Engineer: The antibody Fv covers a surface of a Legionella DUF1840 domain-containing protein made of strands with exposed hydrophobic side chains, bordered by loops and helices rich in charged residues.

The target is: MLVKFVSDAYENIVMFEKVARELISMMGHSGEIPGALTEEQIPEALAMLQSALEKQRQAPSKQGFDDEEEEKPVSLSNRAFPLVNMLKSAAREKADVLWDFQ

The starting Fv is: VH: EVQLVQSGAEVKKPGSSVKVSCKASGGSFSKFAISWVRQAPGQGLEWMGAILAFFGTTNYAQKFQGRVTITADESTSTAYMELSSLRSEDTAVYYCARNARGGGRLAYWGQGTLVTVSS VL: NFMLTQPHSVSESPGKTVTISCTRSSGSIETHRLQWYQQRPGSAPTTVIYEDSKRPSGVPDRFSGSIDSSSNSASLTISGLKTEDEADYYCQSKDGELFLLIFGGGTKLTVL

Predicted structure:
């Protein structure tokens, strides 16, 4: 299933449920869908998400790089980029962020 | 440009219900919350509740919990507010208003709908 | 929840300056952005100040907004008063719950 994120501070975001659940967990949220962050919760959630993404980016790769023709998987940091930007904008604009299944 | 056009004035008897519509044009409807704010004659502004149409997510002021229902139809860009168990003190002008970016600002207001509750 | 308290009425002569206060009962006034609306009789409210001190396009610069943390209050100041400024003025802030808005009780400005 697809999950949508909405804030009046940013454009809507859609992603696969598996990715959304991982990012919601990294924000320190309970993981409920539907769910929300009120404006007061966003600065801490953003800090937790950024910290978790940095730790994951630094983790050693489990897959070898010897195969020049093997396409690299898209990193979670790349998939998280729109949500990080939404949270930054929502923190500046003091706006809520909500999500639910599409 | 964003415009909000509301349904016309209504006269209601105590104990009945009223449903006011708010049609939006000129901008994204579902992304921004639509608030309902009422004003009794000679009184101040009172927030009743809001809906984010994209998810159908609502929140209501405690005073109106159980009597107010706010809905939206994305296909017509129209929000609705229904108030049940009407009393004479519910006589008011009912406004819809749309948030602007951030801060809970109501940047765009409908023209208001007078609802008169009389025996 | 908190309350926003405004004086019921204020009056001043044309050309003078008036200040309308808006005091928050609990929590810091700096926590949420504060708006001021003007409402003339028979009309919907319009924004004159948003985000504490910003003016929408078309609002004269004689309208200004400020926050005073020590008194936990906001102020709307109108200088060079004109008879057209006679209206009701409401402050408004957001609560910590989703979409929840709190309005002040309103202030009737009379320009004598």
């Amino acid at each position: 299933m697809l999950v949508k994120f909405v804030s009046d501070a940013y454009e809507n975001i859609v992603m696969f449920e598996k990715v959304a659940r991982e990012l919601i967990s990294m924000m320190g949220h309970s993981g409920e869908i539907p769910g929300a962050l009120t404006e007061e919760q966003i600065p801490e959630a953003l800090a937790m998400l950024q910290s978790a993404l940095e730790k994951q980016r630094q983790a050693p790769s489990k897959q070898g790089f010897d195969d020049e023709e093997e396409e690299k998987p898209v990193s979670l940091s790349n998939r998280a980029f729109p949500l990080v930007n939404m949270l930054k904008s929502a923190a500046r604009e003091k706006a809520d962020v909500l999500w639910d299944f599409q | 440009e964003v415009q909000l056009v509301q349904s016309g004035a209504e006269v209601k008897k105590p104990g009945s219900s009223v449903k006011v519509s708010c049609k939006a044009s000129g901008g994204s409807f579902s992304k921004f919350a639509i608030s309902w704010v009422r004003q009794a004659p000679g009184q101040g502004l009172e927030w009743m509740g809001a809906i984010l149409a994209f998810f159908g997510t609502t929140n209501y002021a405690q005073k109106f919990q159980g009597r107010v229902t706010i809905t939206a139809d994305e296909s017509t860009s129209t929000a609705y507010m229904e108030l049940s168990s009407l009393r004479s003190e519910d006589t008011a002008v009912y406004y819809c208003a749309r948030n602007a970016r951030g801060g809970g600002r109501l940047a765009y207001w409908g023209q208001g709908t007078l609802v008169t509750v009389s025996s | 929840n908190f309350m926003l308290t405004q004086p019921h009425s204020v009056s001043e002569s044309p050309g003078k300056t008036v200040t309308i206060s808006c005091t928050r009962s609990s929590g810091s006034i700096e926590t949420h952005r504060l708006q001021w609306y003007q409402q003339r009789p028979g009309s919907a409210p319009t924004t004159v100040i948003y985000e504490d001190s910003k003016r929408p396009s078309g609002v004269p610069d004689r309208f200004s907004g400020s926050i005073d943390s020590s008194s936990n209050s906001a102020s709307l100041t109108i200088s060079g008063l004109k008879t057209e400024d006679e209206a009701d003025y409401y402050c408004q802030s957001k609560d910590g719950e989703l979409f929840l808005l709190i309005f002040g009780g309103g202030t009737k400005l009379t320009v004598l």

How should I read the comparisons?

Analyst: All structures and effects on binding come from computation, not experiment. Each candidate is compared with the reference, the best design so far. Binder residues carry VH or VL, the rest are the target's, and numbering runs sequentially along each chain.

Engineer: What does VH F54I do?

Analyst: VH Phe54, in CDR-H2, lies against target Lys4, Val6 and Asn12. With isoleucine, predicted affinity is much higher, and this becomes the reference. The new side chain touches only Val6, while VH Lys31 gains a hydrogen bond to the Ser7 backbone. A smaller residue may let the neighbouring loop settle better.

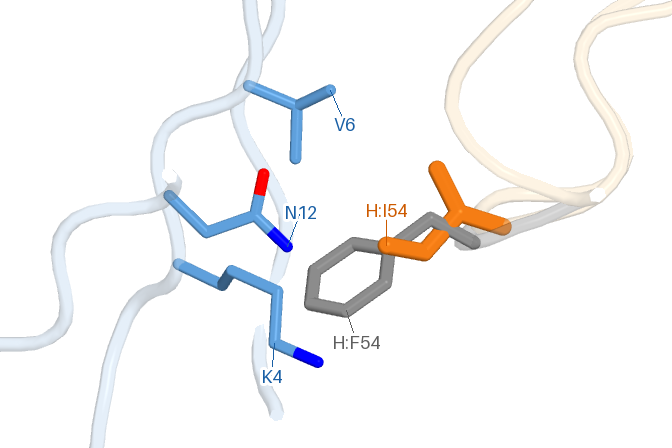
VH F54I, with the old side chain gray, the new one orange, and target Lys4, Val6 and Asn12 blue. Dashes in these pictures mark polar contacts in a single prediction; the description keeps to bonds found in a majority of the models.

Engineer: And VL F99R?

Analyst: VL Phe99, in CDR-L3, only grazes target Asp96 and Leu98. The candidate comes out far behind in the prediction. It cannot be placed reliably on the target, so contacts cannot explain the loss.

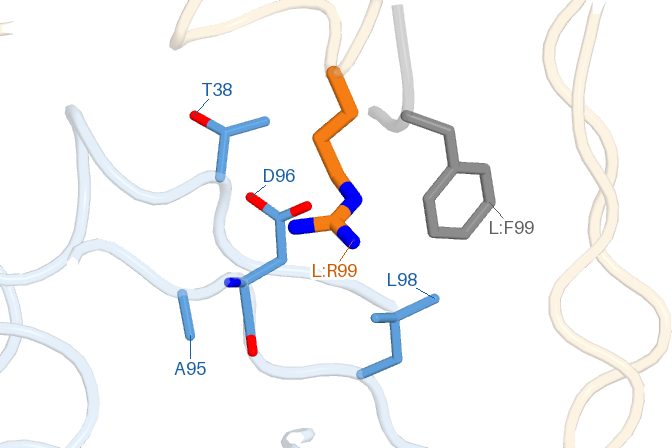
VL F99R laid onto the reference pose, with target Thr38, Ala95, Asp96 and Leu98.

Engineer: What about VH F32L?

Analyst: VH Phe32, in CDR-H1, rests on target Asp8. Leucine is predicted to impair binding. It still reaches Asp8, but despite new contacts elsewhere, CDR-H3 loses a hydrogen bond to Asp8 and packing against Ala9. The ring may help position that loop.

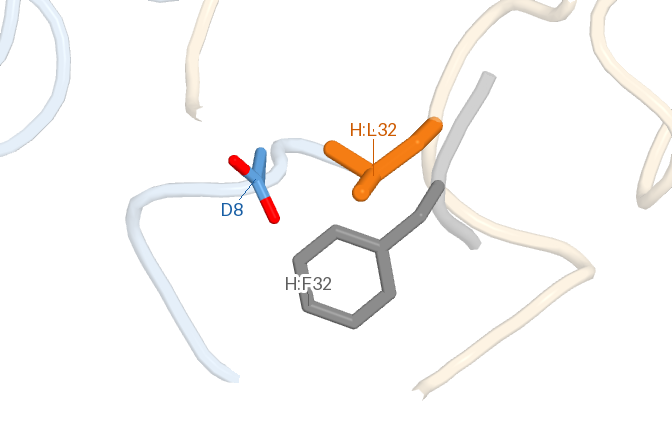
VH F32L beside target Asp8.

Engineer: How does VH N99K fare?

Analyst: VH Asn99, in CDR-H3, scarcely reaches target Asp8. Lysine brings a predicted gain and is carried forward. Its longer, positive side chain forms a salt bridge with Asp8, the likely reason. VL Lys94 also gains one with Glu40.

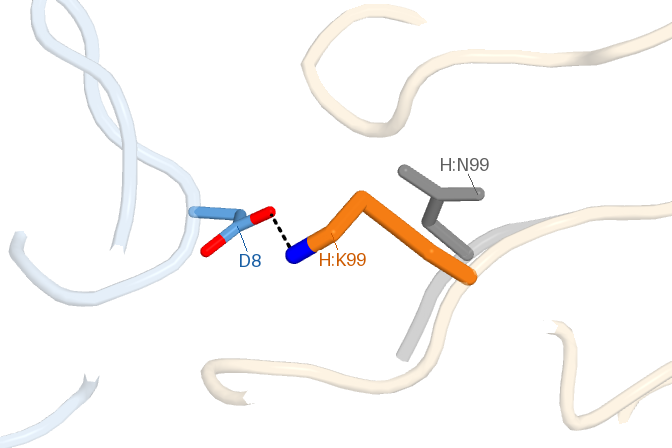
VH N99K beside target Asp8.

Engineer: What happens with VH L52G?

Analyst: VH Leu52, in CDR-H2, sits against target Leu98. The candidate is far less likely to bind, by the model. Glycine makes no lasting contact, and CDR-H3 loses backbone hydrogen bonds to Asp8 and Glu93. Removing the side chain probably leaves a hole in the hydrophobic packing.

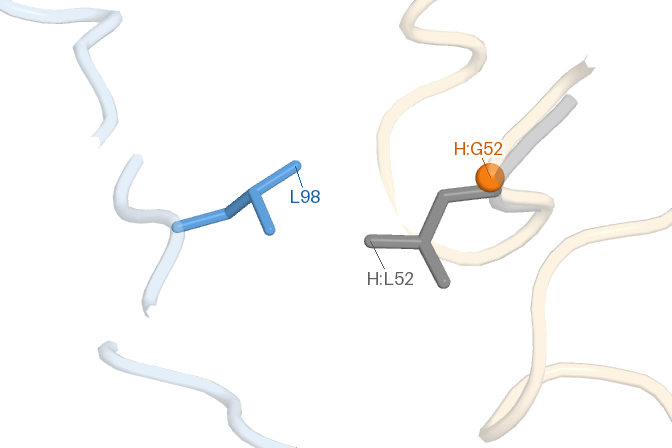
VH L52G beside target Leu98.

Engineer: And VH G103K?

Analyst: VH Gly103, in CDR-H3, hydrogen-bonds to target Glu93, backbone to backbone. Predicted affinity is lower. Lysine finds no stable partner, and the bond from VH Gly102 to Asp8 also goes, suggesting that a side chain distorts the loop.

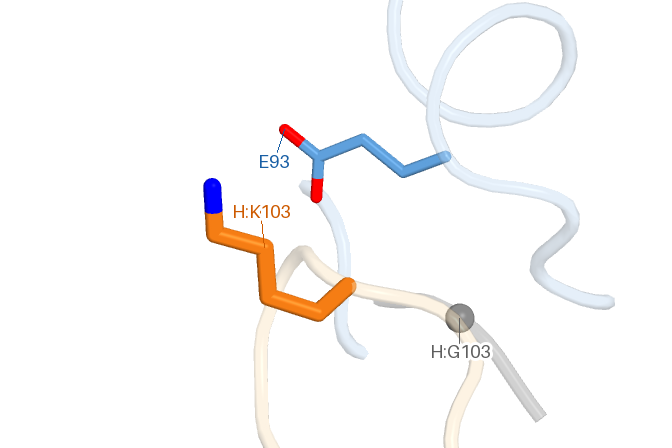
VH G103K beside target Glu93.

Engineer: What does VL D95G do?

Analyst: VL Asp95, in CDR-L3, has no persistent target contact. Glycine comes out ahead in the prediction and joins the reference. It merely brushes Glu40, and VL Lys94 loses its salt bridge there, so the contacts offer no clear explanation. Removing a negative charge near an acidic patch may help.

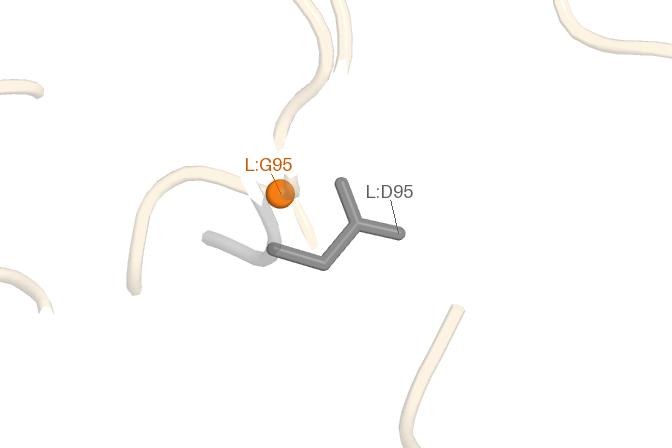
VL D95G, with no target residue close enough to draw.

Engineer: What about VH F55Y?

Analyst: VH Phe55, in CDR-H2, spans target Lys4, Val6, Leu98, Trp99 and Asp100. The predicted loss is large. Tyrosine keeps those contacts and adds a hydrogen bond to the Lys4 backbone, so the cause is not evident. Burying a polar group may cost more than that bond repays.

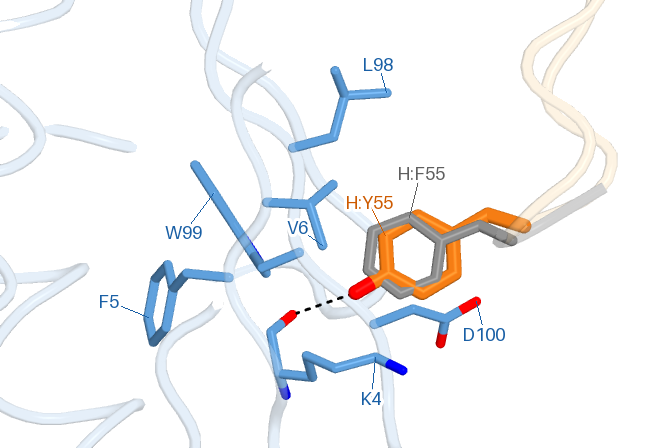
VH F55Y among target Lys4, Phe5, Val6, Leu98, Trp99 and Asp100.

Engineer: How does VL H32K compare?

Analyst: VL His32, in CDR-L1, leans on target Glu39 and hydrogen-bonds to Glu40. Predicted affinity is about the same, so the reference stands. Lysine only skims target Lys94, while VL Arg33 takes over the Glu39 salt bridge from VL Lys94. The changes may offset each other.

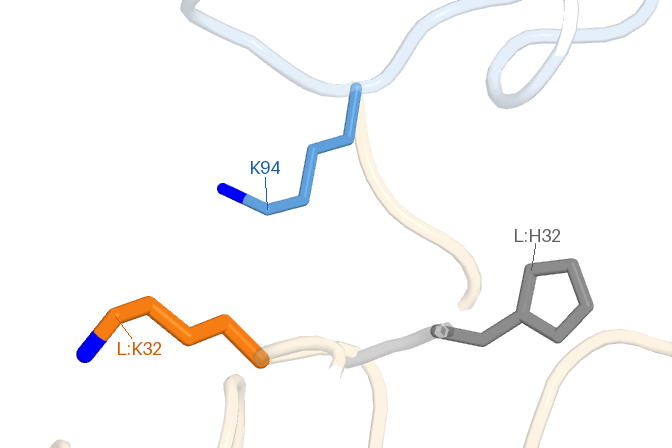
VL H32K near target Lys94, with the old binder laid onto the new pose.

Engineer: And VH G102K?

Analyst: The backbone of VH Gly102, in CDR-H3, hydrogen-bonds to target Asp8. Lysine is predicted to impair binding severely. It lies against Glu93 instead, while VH Arg101 loses its hold on Ala9 and VH Gly103 its bond to Glu93. The loop seems to rearrange to fit the side chain.

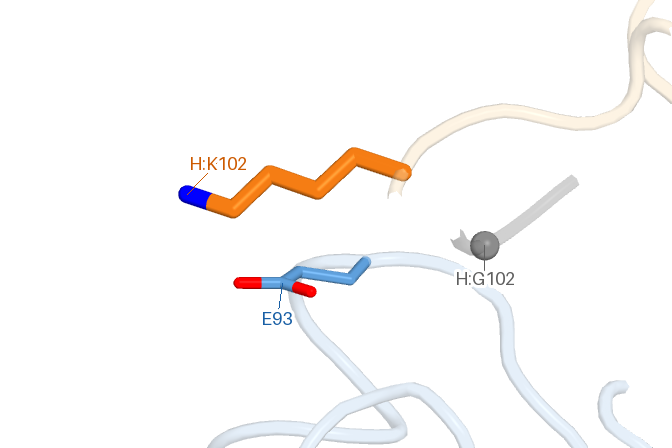
VH G102K near target Glu93, with the old binder laid onto the new pose.

Engineer: What happens with VH F55H?

Analyst: VH Phe55 covers the strand patch around target Val6 and Leu98, including Lys4. Histidine comes out far behind in the prediction. It loses Lys4 but keeps the other contacts. Together with tyrosine, this suggests that the site prefers a nonpolar ring.

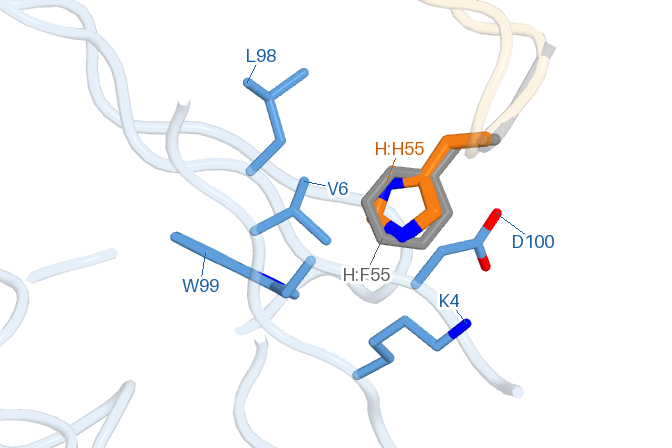
VH F55H among target Lys4, Val6, Leu98, Trp99 and Asp100.

Engineer: What does VL K94Y do?

Analyst: VL Lys94, in CDR-L3, forms salt bridges with target Glu39 and Asp96. Predicted affinity is much lower. Tyrosine holds no steady contact and the Fv shifts, also breaking the salt bridge between VH Lys99 and Asp8. The positive charge probably anchors the pose.

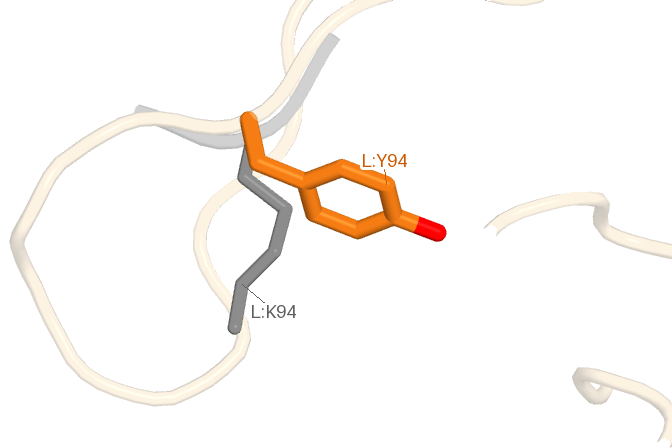
VL K94Y, with the old binder laid onto the new pose and no target residue close enough to draw.

Engineer: How about VH G102N?

Analyst: VH Gly102 supplies that backbone bond to target Asp8. By the model, this candidate is less likely to bind. Asparagine settles against Glu93, and VH Gly103 loses its backbone bonds to target Glu93 and Lys94. Even a modest, neutral side chain appears to disturb the loop.

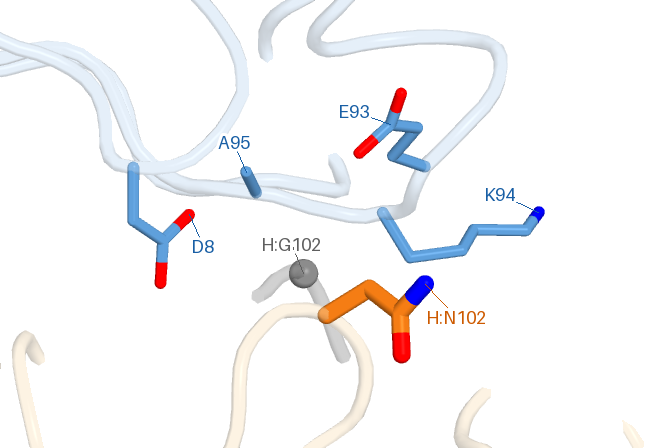
VH G102N with target Asp8, Glu93, Lys94 and Ala95.

Engineer: And VL T31Y?

Analyst: VL Thr31, in CDR-L1, lightly touches target Glu39 and Lys94. The prediction is essentially unchanged, and threonine stays. Tyrosine just grazes target Lys94. The bond from VL His32 to Glu40 and the bridge from VL Lys94 to Glu39 disappear, suggesting some tolerance along this edge.

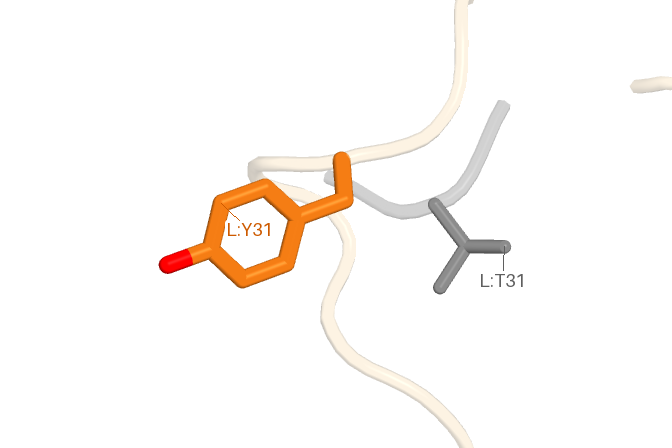
VL T31Y, with the old binder laid onto the new pose and no target residue close enough to draw.

Engineer: What about VH K31R?

Analyst: VH Lys31, in CDR-H1, hydrogen-bonds to the target backbone at Ser7 and Tyr10. The candidate comes out level in the prediction and is not kept. Arginine preserves those bonds and adds one to the Asp8 backbone. Either long, positive side chain seems to serve.

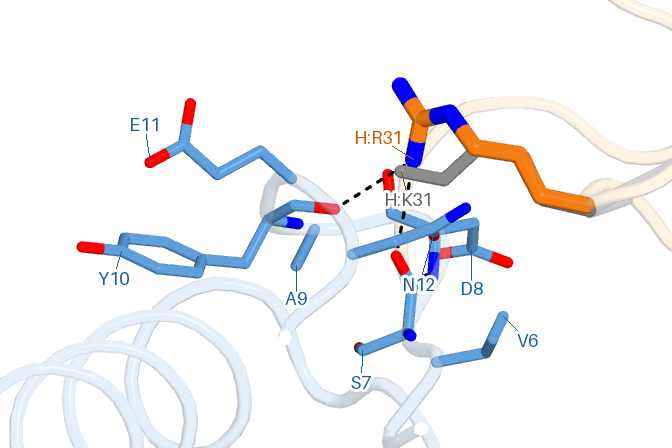
VH K31R along the target stretch from Val6 to Asn12.

Engineer: How does VH G103I fare?

Analyst: In this reference, VH Gly103 pairs its backbone with that of target Glu93 and Lys94. Isoleucine brings a large predicted loss. It presses against target Lys94 but gives up those hydrogen bonds. As with lysine, a side chain probably prevents the backbones from approaching closely.

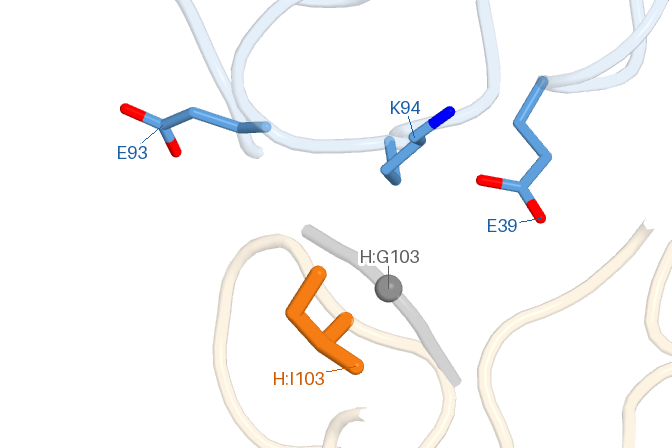
VH G103I with target Glu39, Glu93 and Lys94.

Engineer: Which design is best overall?

Analyst: The one carrying VH F54I, VH N99K and VL D95G, with a confidently modelled interface and much higher predicted affinity than the start.

Its sequence is: VH: EVQLVQSGAEVKKPGSSVKVSCKASGGSFSKFAISWVRQAPGQGLEWMGAILAIFGTTNYAQKFQGRVTITADESTSTAYMELSSLRSEDTAVYYCARKARGGGRLAYWGQGTLVTVSS VL: NFMLTQPHSVSESPGKTVTISCTRSSGSIETHRLQWYQQRPGSAPTTVIYEDSKRPSGVPDRFSGSIDSSSNSASLTISGLKTEDEADYYCQSKGGELFLLIFGGGTKLTVL

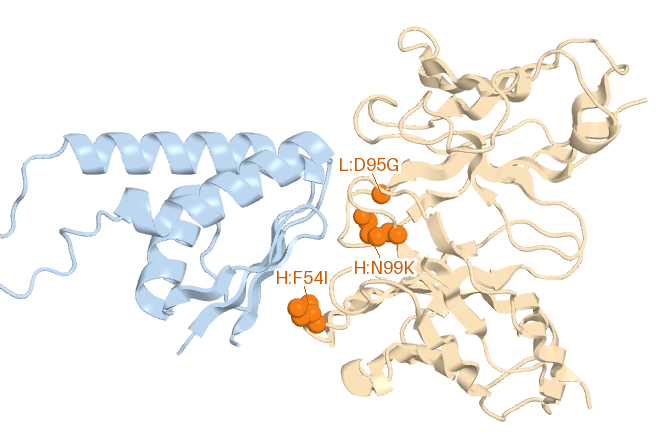
The whole complex, with the target pale blue, the binder pale orange and side chains that differ from the start as orange spheres.

Engineer: So what does this target want from a binder?

Analyst: The predictions favor nonpolar side chains over target Val6 and Leu98: leucine at VH 52, isoleucine rather than phenylalanine at VH 54, and phenylalanine at VH 55. Around that patch, they favor positive charges facing acids, with VH Lys99 at target Asp8 and VL Lys94 at Glu39 and Asp96, and glycine over aspartate at VL 95. They also favor the VH Phe32 ring against Asp8, and glycines at VH 102 and 103 for backbone hydrogen bonds.

VH 31, VL 31 and VL 32 tolerate the substitutions tried. The predictions argue against polar rings at VH 55, stripping the side chain from VH 52, adding one at VH 102 or 103, trading the VL 94 charge for tyrosine, and placing arginine at VL 99.